The target is a PIN domain-containing protein from Rhizobiaceae.

Target sequence: MSLGYLLDTCVLSETSRRNPHPAVVRFIETAENLMLPIAVVMEFQMGITEISHKDPVRAVRLSAWYQRLSASGLPVIDTTKEVAEVWGVLAADPRLKNLFVANARAQRPRAGQDLHIAAVALVHRVAIATMNVKDFTLIDRFYPLPGIYNPMEDQWHARMEPLLIPGTQVA

Starting minibinder, 63 residues: MSFEEAVDDDPNFVNPEDLAKVETVEDFYRVHPALGALWRKFGGGNEEANRHLLALVEEQKRQ

The site on the target is mostly helical. It includes one hydrophobic patch around Phe44, Ile48, Leu62 and Trp65, another around Ile28, Leu34 and Leu74, and the basic residues Arg17, Arg18, Arg58, Arg61 and Arg68.

All structures and outcomes here come from computational prediction, not measurement. Each trial changes the template, meaning the best design so far, and its substitutions are carried forward only where stated. Residues below belong to the binder unless marked as the target's.

Trial 1. What does p.Glu5Asp do in helix 1, where Glu5 only grazes target Arg17?

Prediction: It is neutral. Asp5 keeps the charge and the marginal contact, so side-chain length seems to matter little here.

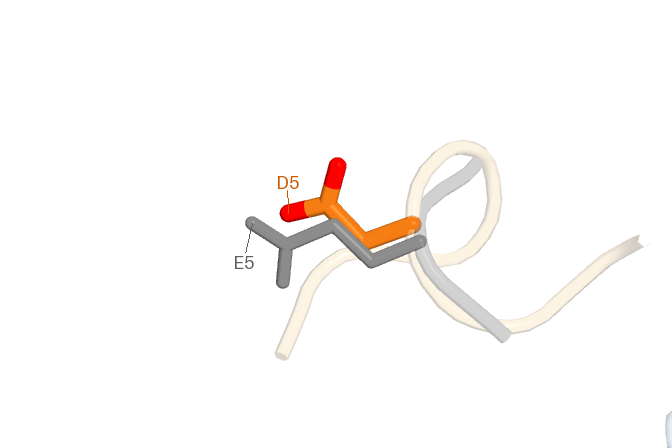
The p.Glu5Asp site is shown with the old side chain gray and the new one orange; target residues, blue in close-ups, are too distant to appear. The close-ups each come from a single predicted structure, whose polar contacts are dashed; the description keeps to bonds found in a majority of the models.

Trial 2. What follows from p.Met1Arg, p.Ala37Pro and p.Gln63Lys? Met1 brushes target Arg108 and Asn132, Ala37 in helix 4 rests against target Ile28 and Glu29, and Gln63 has no stable partner.

Prediction: The set is expected to impair binding, and the binder cannot be placed reliably. Proline may disrupt helix 4, though its effect is not isolated.

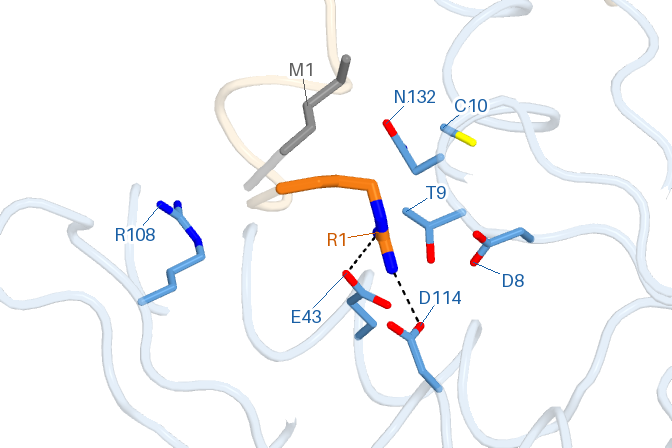
The p.Met1Arg site is shown with target Asp8, Glu43, Arg108 and Asn132.

Trial 3. How do the loop substitutions p.Pro11Asp and p.Asn12Asp fare? Pro11 lies against target Arg61 and Leu62, and Asn12 shares a backbone hydrogen bond with target Ser16.

Prediction: The pair is predicted to improve binding greatly and enters the template. Asp11 only skims target Arg18, while Asp12 forms a salt bridge with target Arg17 and a backbone hydrogen bond with target Arg18. Phe3 and Phe13 also gain contact with target Leu62. A more acidic loop plausibly suits this arginine-rich surface, although neither substitution can be credited alone.

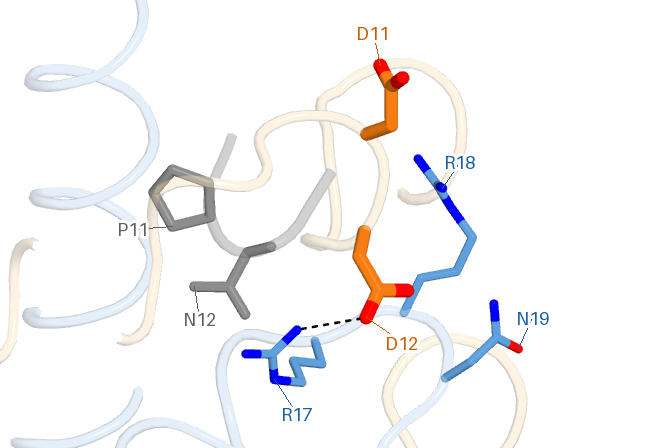
Target Arg17, Arg18 and Asn19 appear beside p.Pro11Asp and p.Asn12Asp.

Trial 4. What happens with p.Phe3Asn and p.Glu5Asp in helix 1? Phe3 nestles among target Ser13, Phe44, Gly47, Ile48, Leu62 and Trp65, while Glu5 has no lasting contact.

Prediction: The pair is strongly deleterious. Asn3 loses hold of the patch, and Asp5 barely reaches target Arg108 and Arg110. Since p.Glu5Asp was neutral earlier, the missing ring is the likelier cause.

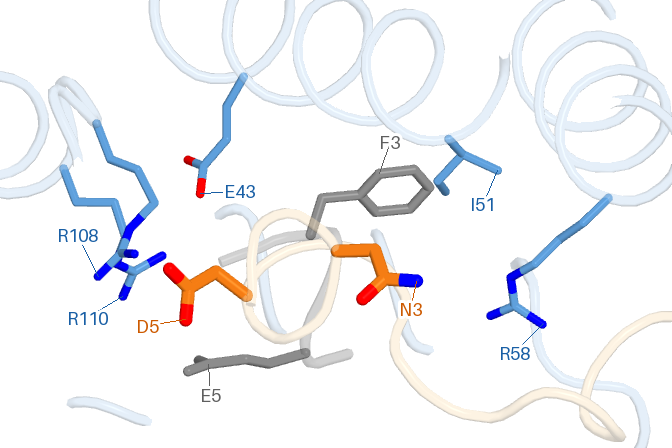
The p.Phe3Asn and p.Glu5Asp sites are shown with target Ile51, Arg58, Arg108 and Arg110.

Trial 5. What about p.Ala34Val and p.Leu35Phe in helix 4? Ala34 sits against target Thr15 and Pro20, and Leu35 against target Thr15, Arg68 and Leu69.

Prediction: Together they are expected to impair binding severely. No dependable pose emerges; two larger side chains may overfill a closely fitting helix face.

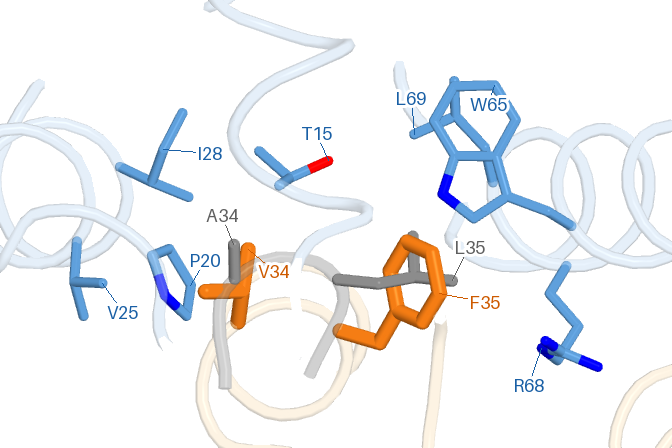
Target Thr15, Pro20, Arg68 and Leu69 are drawn around p.Ala34Val and p.Leu35Phe.

Trial 6. What does p.Phe3Asn do alone, replacing the ring that meets target Phe44, Ile48 and Trp65?

Prediction: It is strongly deleterious. Asn3 finds no steady partner, and the backbone hydrogen bonds from Ala6 to target Arg17 and from Val7 to target Arg58 disappear. A small polar amide presumably cannot anchor helix 1 in a hydrophobic patch.

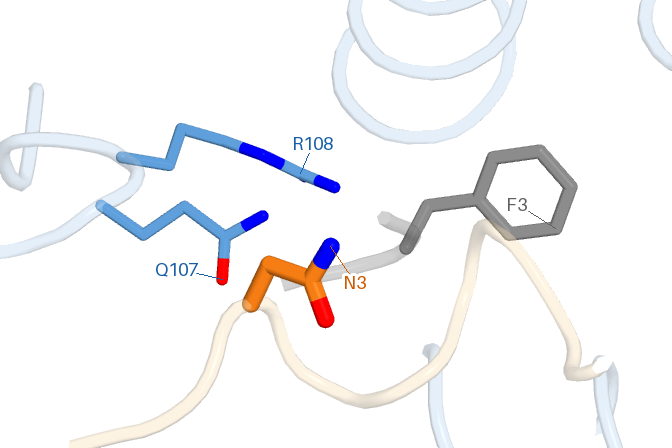
The p.Phe3Asn site is shown with target Gln107 and Arg108.

Trial 7. How does the template respond to p.Ala37Ile and p.Val57Glu? Ala37 contacts target Ile28, and Val57 in helix 5 grazes target Arg68.

Prediction: The effect is highly deleterious, leaving the binder's placement uncertain. Isoleucine might crowd target Ile28, but there are no reliable contacts to tell the two substitutions apart.

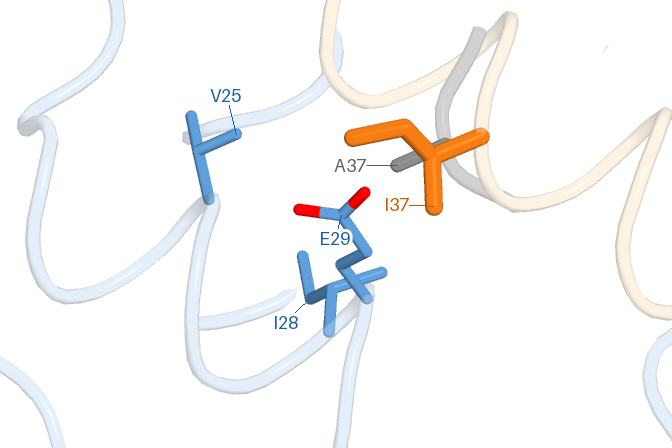
Target Val25, Ile28 and Glu29 appear with p.Ala37Ile.

Trial 8. What comes of p.Val7Trp in helix 1? Val7 touches target Leu62, and its backbone hydrogen-bonds to target Arg58.

Prediction: The substitution is neutral. Trp7 keeps both contacts, reaches target Ser13, Ser16 and Trp65, and hydrogen-bonds to that Ser16. Lost packing elsewhere, of Asp18 on target Arg18 and Trp39 on target Arg68, may offset these gains.

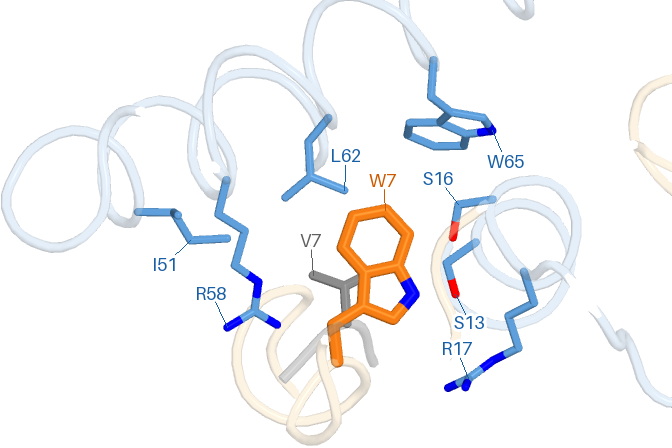
The p.Val7Trp site is shown with target Ser13, Ser16, Arg58, Leu62 and Trp65.

Trial 9. What do p.Leu19Phe, p.Leu35Phe and p.Lys41Arg do together? Leu19 in helix 2 brushes target Arg68, and Leu35 meets target Thr15, Arg68 and Leu69. Lys41 in helix 4 hydrogen-bonds to the target backbone at Ile28, Glu29 and Ala31.

Prediction: They are expected to impair binding greatly. Both new rings lie against target Arg68, while Trp39 loses its contacts there, and Arg41 drops the bond to target Glu29. Crowding or poorer hydrogen-bond geometry could be responsible.

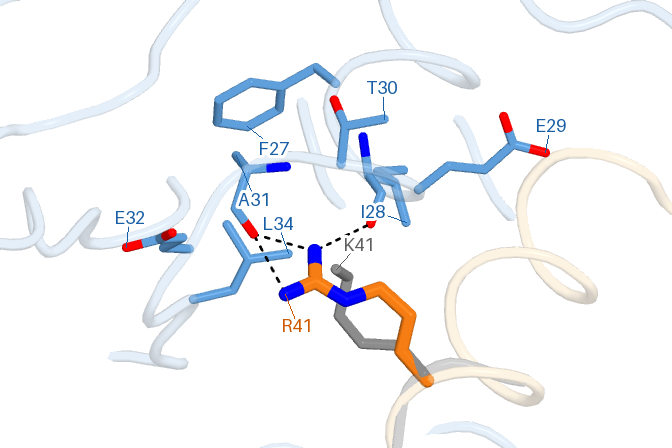
Target Ile28, Glu29, Ala31 and Leu34 are drawn around p.Lys41Arg.

Trial 10. What is the effect of p.Phe13Asp and p.Gln60Ala? Loop residue Phe13 contacts target Ser16, Arg61 and Leu62. Gln60 in helix 5 touches target Ala64 and hydrogen-bonds to target Arg68.

Prediction: The pair is deleterious. Asp13 gains a salt bridge to target Arg68 and backbone bonds to target Ser16 and Arg18, but Ala60 scarcely reaches the target. The new polar contacts apparently do not repay the lost packing and hydrogen bonds.

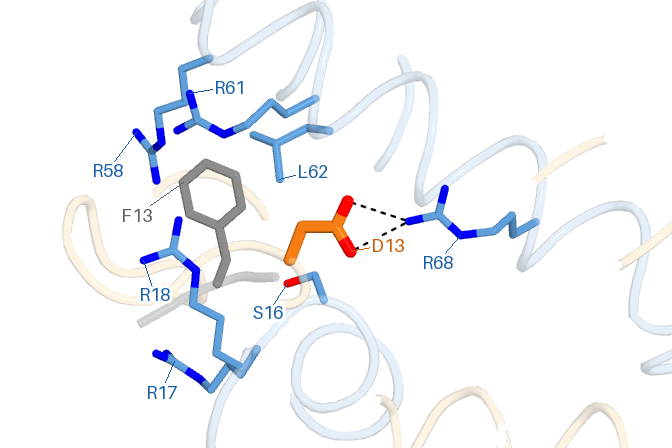
The p.Phe13Asp site is shown with target Ser16, Arg18, Arg61, Leu62 and Arg68.

Trial 11. How do p.Phe3Asp and p.Leu38Phe fare? Phe3 occupies the patch around target Phe44, and Leu38 in helix 4 rests on target Ile28 and Leu74.

Prediction: They are strongly deleterious, and no trustworthy pose results. A charge in one hydrophobic patch and extra bulk in the other could both contribute.

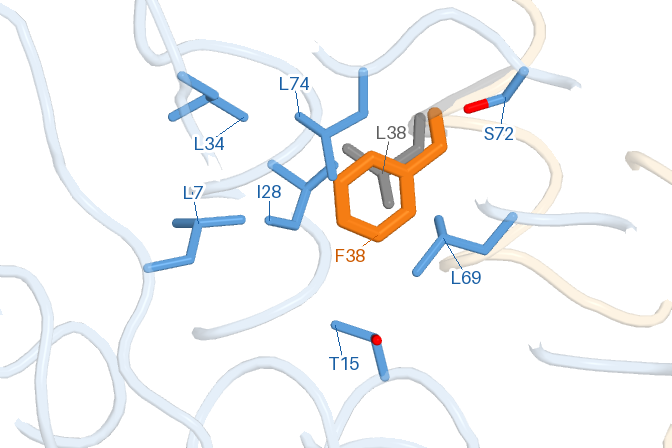
Target Ile28, Leu34, Leu69 and Leu74 appear with p.Leu38Phe.

Trial 12. What follows from p.Glu5Asp, p.Ala6Leu and p.Trp39Thr? Glu5 has no stable partner, and the Ala6 backbone bonds to target Arg17. Trp39 in helix 4 lies against target Arg68, Ala71 and Ser72, hydrogen-bonding to that arginine's backbone.

Prediction: The set is predicted to improve binding, and all three join the template. In a shifted pose, Leu6 reaches target Thr9 and Cys10, the backbones of Asp5 and Leu6 bond to target Arg17, and Thr39 hydrogen-bonds to target Arg68. Added packing by helix 1 and reduced bulk on helix 4 may help, but their shares are unknown.

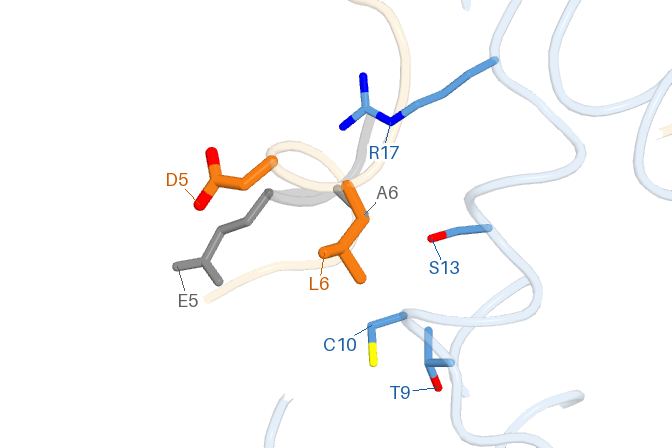
The p.Glu5Asp and p.Ala6Leu sites are shown with target Thr9, Cys10, Ser13 and Arg17.

Trial 13. What does p.Phe3Asn do in this template, where Phe3 contacts target Phe44, Gly47, Ile48, Ile51 and Trp65?

Prediction: It is again highly deleterious, now without a reliable pose. Leu6 apparently cannot stand in for the aromatic anchor.

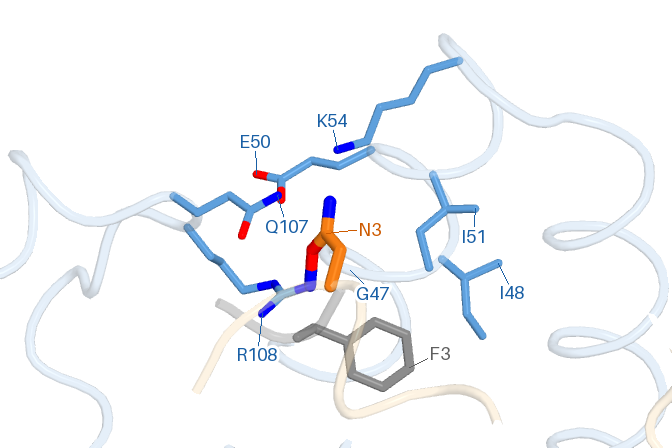
Target Gly47, Ile48, Glu50 and Ile51 are drawn with p.Phe3Asn.

Trial 14. What about p.Lys41Met? Lys41 lies along target Ile28, Glu29 and Leu34 and hydrogen-bonds to the target backbone at Glu29 and Ala31.

Prediction: This substitution is expected to impair binding severely, and the binder's position becomes uncertain. Methionine offers a similar long chain but no ammonium group, suggesting that hydrogen bonds to the target's backbone carbonyls are important here.

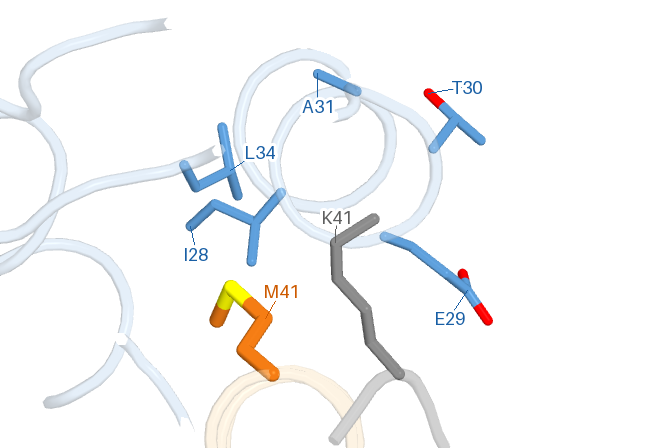
The p.Lys41Met site is shown with target Ile28, Glu29, Ala31 and Leu34.

Trial 15. What happens with p.Asp12Gly, p.Arg40Lys and p.Gly43Lys? Asp12 touches target Arg18 and bonds to it through the backbone. In helix 4, Arg40 forms a salt bridge with target Glu29, and the Gly43 backbone bonds to target Arg68.

Prediction: The combination is strongly deleterious. Gly12 only skims target Arg18 and Arg61, Lys40 loses the salt bridge, and Lys43 grazes target Ser72. A floppier loop and a less negative binder may both suit this basic site poorly.

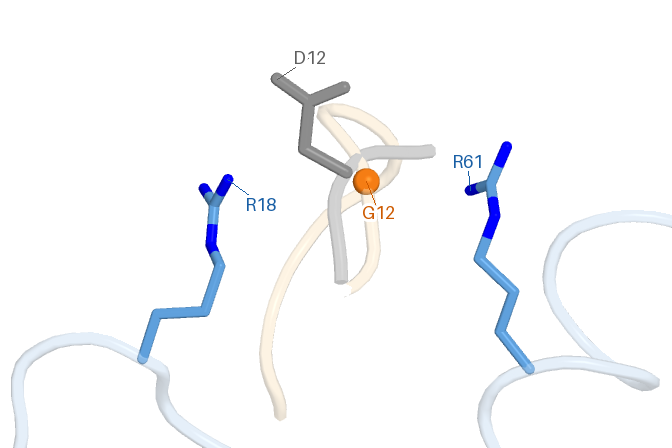
Target Arg18 and Arg61 appear beside p.Asp12Gly.

Trial 16. How does p.Asn46Asp fare, at a loop position in faint contact with target Ala71?

Prediction: It is neutral. Asp46 has no steady partner. The pose shifts, with Asp12 gaining a salt bridge to target Arg17 and Glu4 losing one to target Arg58, perhaps an even trade.

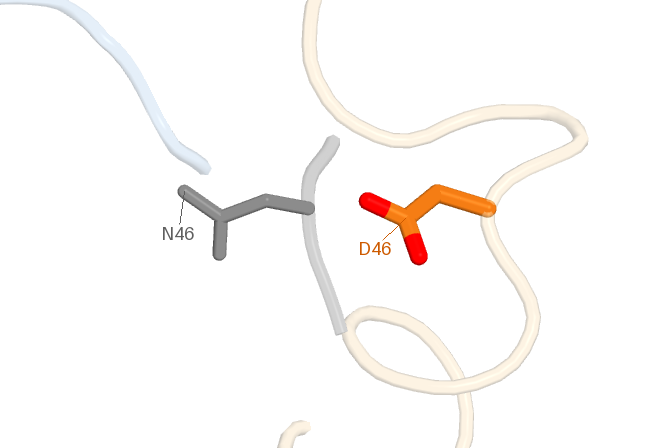
The p.Asn46Asp site is shown, with no target residue near enough to draw.

Trial 17. What do p.Phe3Tyr and p.Asp8Asn do in helix 1? Phe3 sits in its hydrophobic patch, and Asp8 forms salt bridges with target Arg17 and Arg18.

Prediction: The pair is expected to impair binding greatly. The pose moves, Tyr3 touches only target Gly47, and Asn8 retains just a backbone bond to target Arg58. The hydroxyl may be hard to bury, but the lost charge could matter as well.

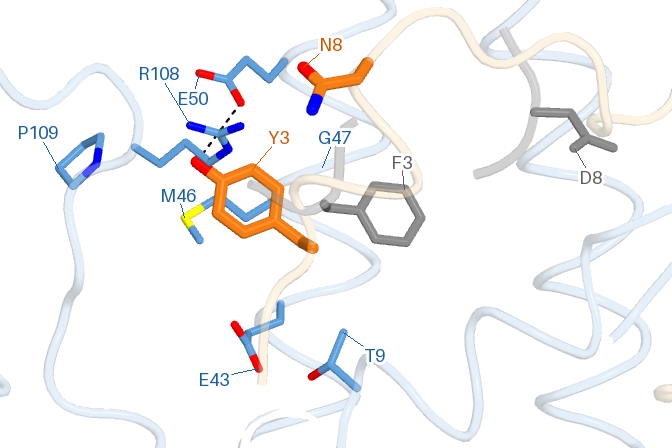
Target Glu43, Met46, Gly47 and Glu50 are drawn with p.Phe3Tyr and p.Asp8Asn.

Trial 18. What comes of p.Gly43Glu, where the glycine backbone hydrogen-bonds to target Arg68?

Prediction: It is beneficial and enters the template. Glu43 settles against target Gly73, and in the shifted pose Phe3 regains target Leu62 while Leu6 meets target Ser13. Glu43 makes no salt bridge, so the gain may reflect a steadier helix 4, better seating or overall charge.

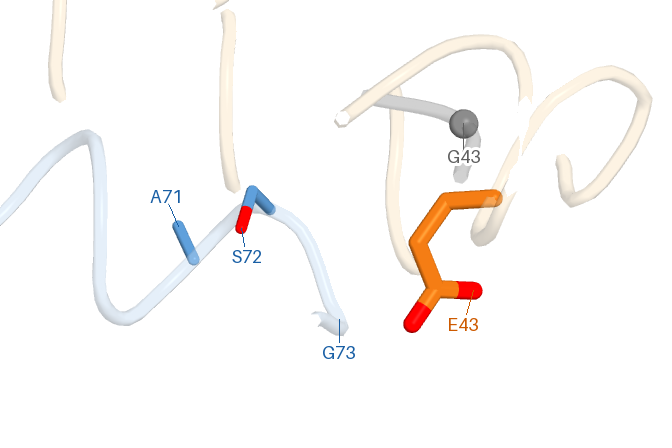
The p.Gly43Glu site is shown with target Ala71, Ser72 and Gly73.

Trial 19. What is the effect of p.Thr39Val and p.Phe42His in helix 4? Thr39 touches target Ser72, and Phe42 covers target Leu34, Gly73, Leu74 and Pro75.

Prediction: The pair is highly deleterious. Val39 contacts target Arg68 instead, and His42 no longer reaches target Pro75. A smaller, more polar ring probably suits this patch less well, though losing the threonine hydroxyl may contribute.

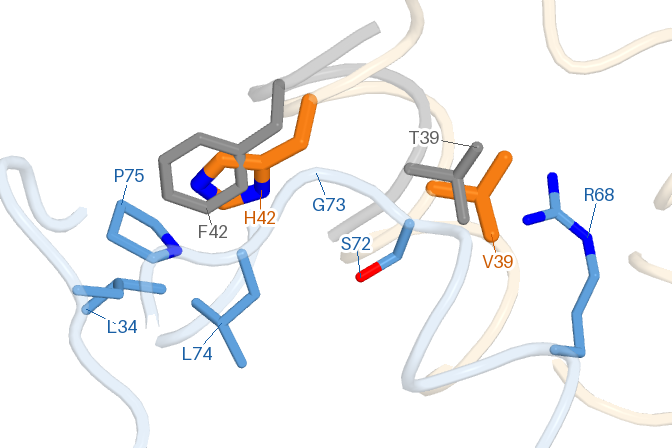
Target Leu34, Arg68, Ser72, Leu74 and Pro75 appear with p.Thr39Val and p.Phe42His.

The best design overall is the template from trial 18, carrying p.Glu5Asp, p.Ala6Leu, p.Pro11Asp, p.Asn12Asp, p.Trp39Thr and p.Gly43Glu. It is predicted to bind far better than the starting design, with a confidently modelled interface.

Final sequence: MSFEDLVDDDDDFVNPEDLAKVETVEDFYRVHPALGALTRKFEGGNEEANRHLLALVEEQKRQ

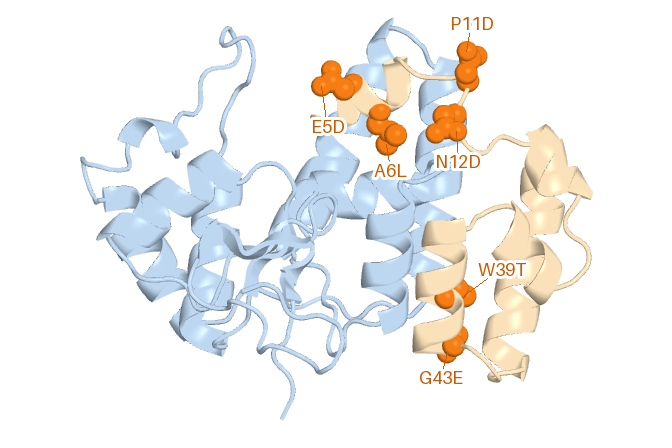
The final complex shows the target in pale blue and the binder in pale orange, with side chains that differ from the start as orange spheres.

The predictions favor a binder that covers both hydrophobic patches and presents acidic residues to the target's arginines. Single substitutions give the clearest support to Phe3, seated against target Phe44, Ile48 and Trp65; to Lys41, donating hydrogen bonds to the target backbone; and to glutamate over glycine at position 43. Combined substitutions suggest keeping the acidic loop with Asp11 and Asp12 near target Arg17 and Arg18, hydrophobic rings at positions 13 and 42, and Leu6 together with Thr39.

They disfavor small polar residues at position 3 and methionine at position 41. More tentatively, they argue against removing acidic groups at positions 8 and 12, putting proline in helix 4, or enlarging Ala34, Leu35, Ala37 and Leu38, whose compact nonpolar side chains already appear to fit the target.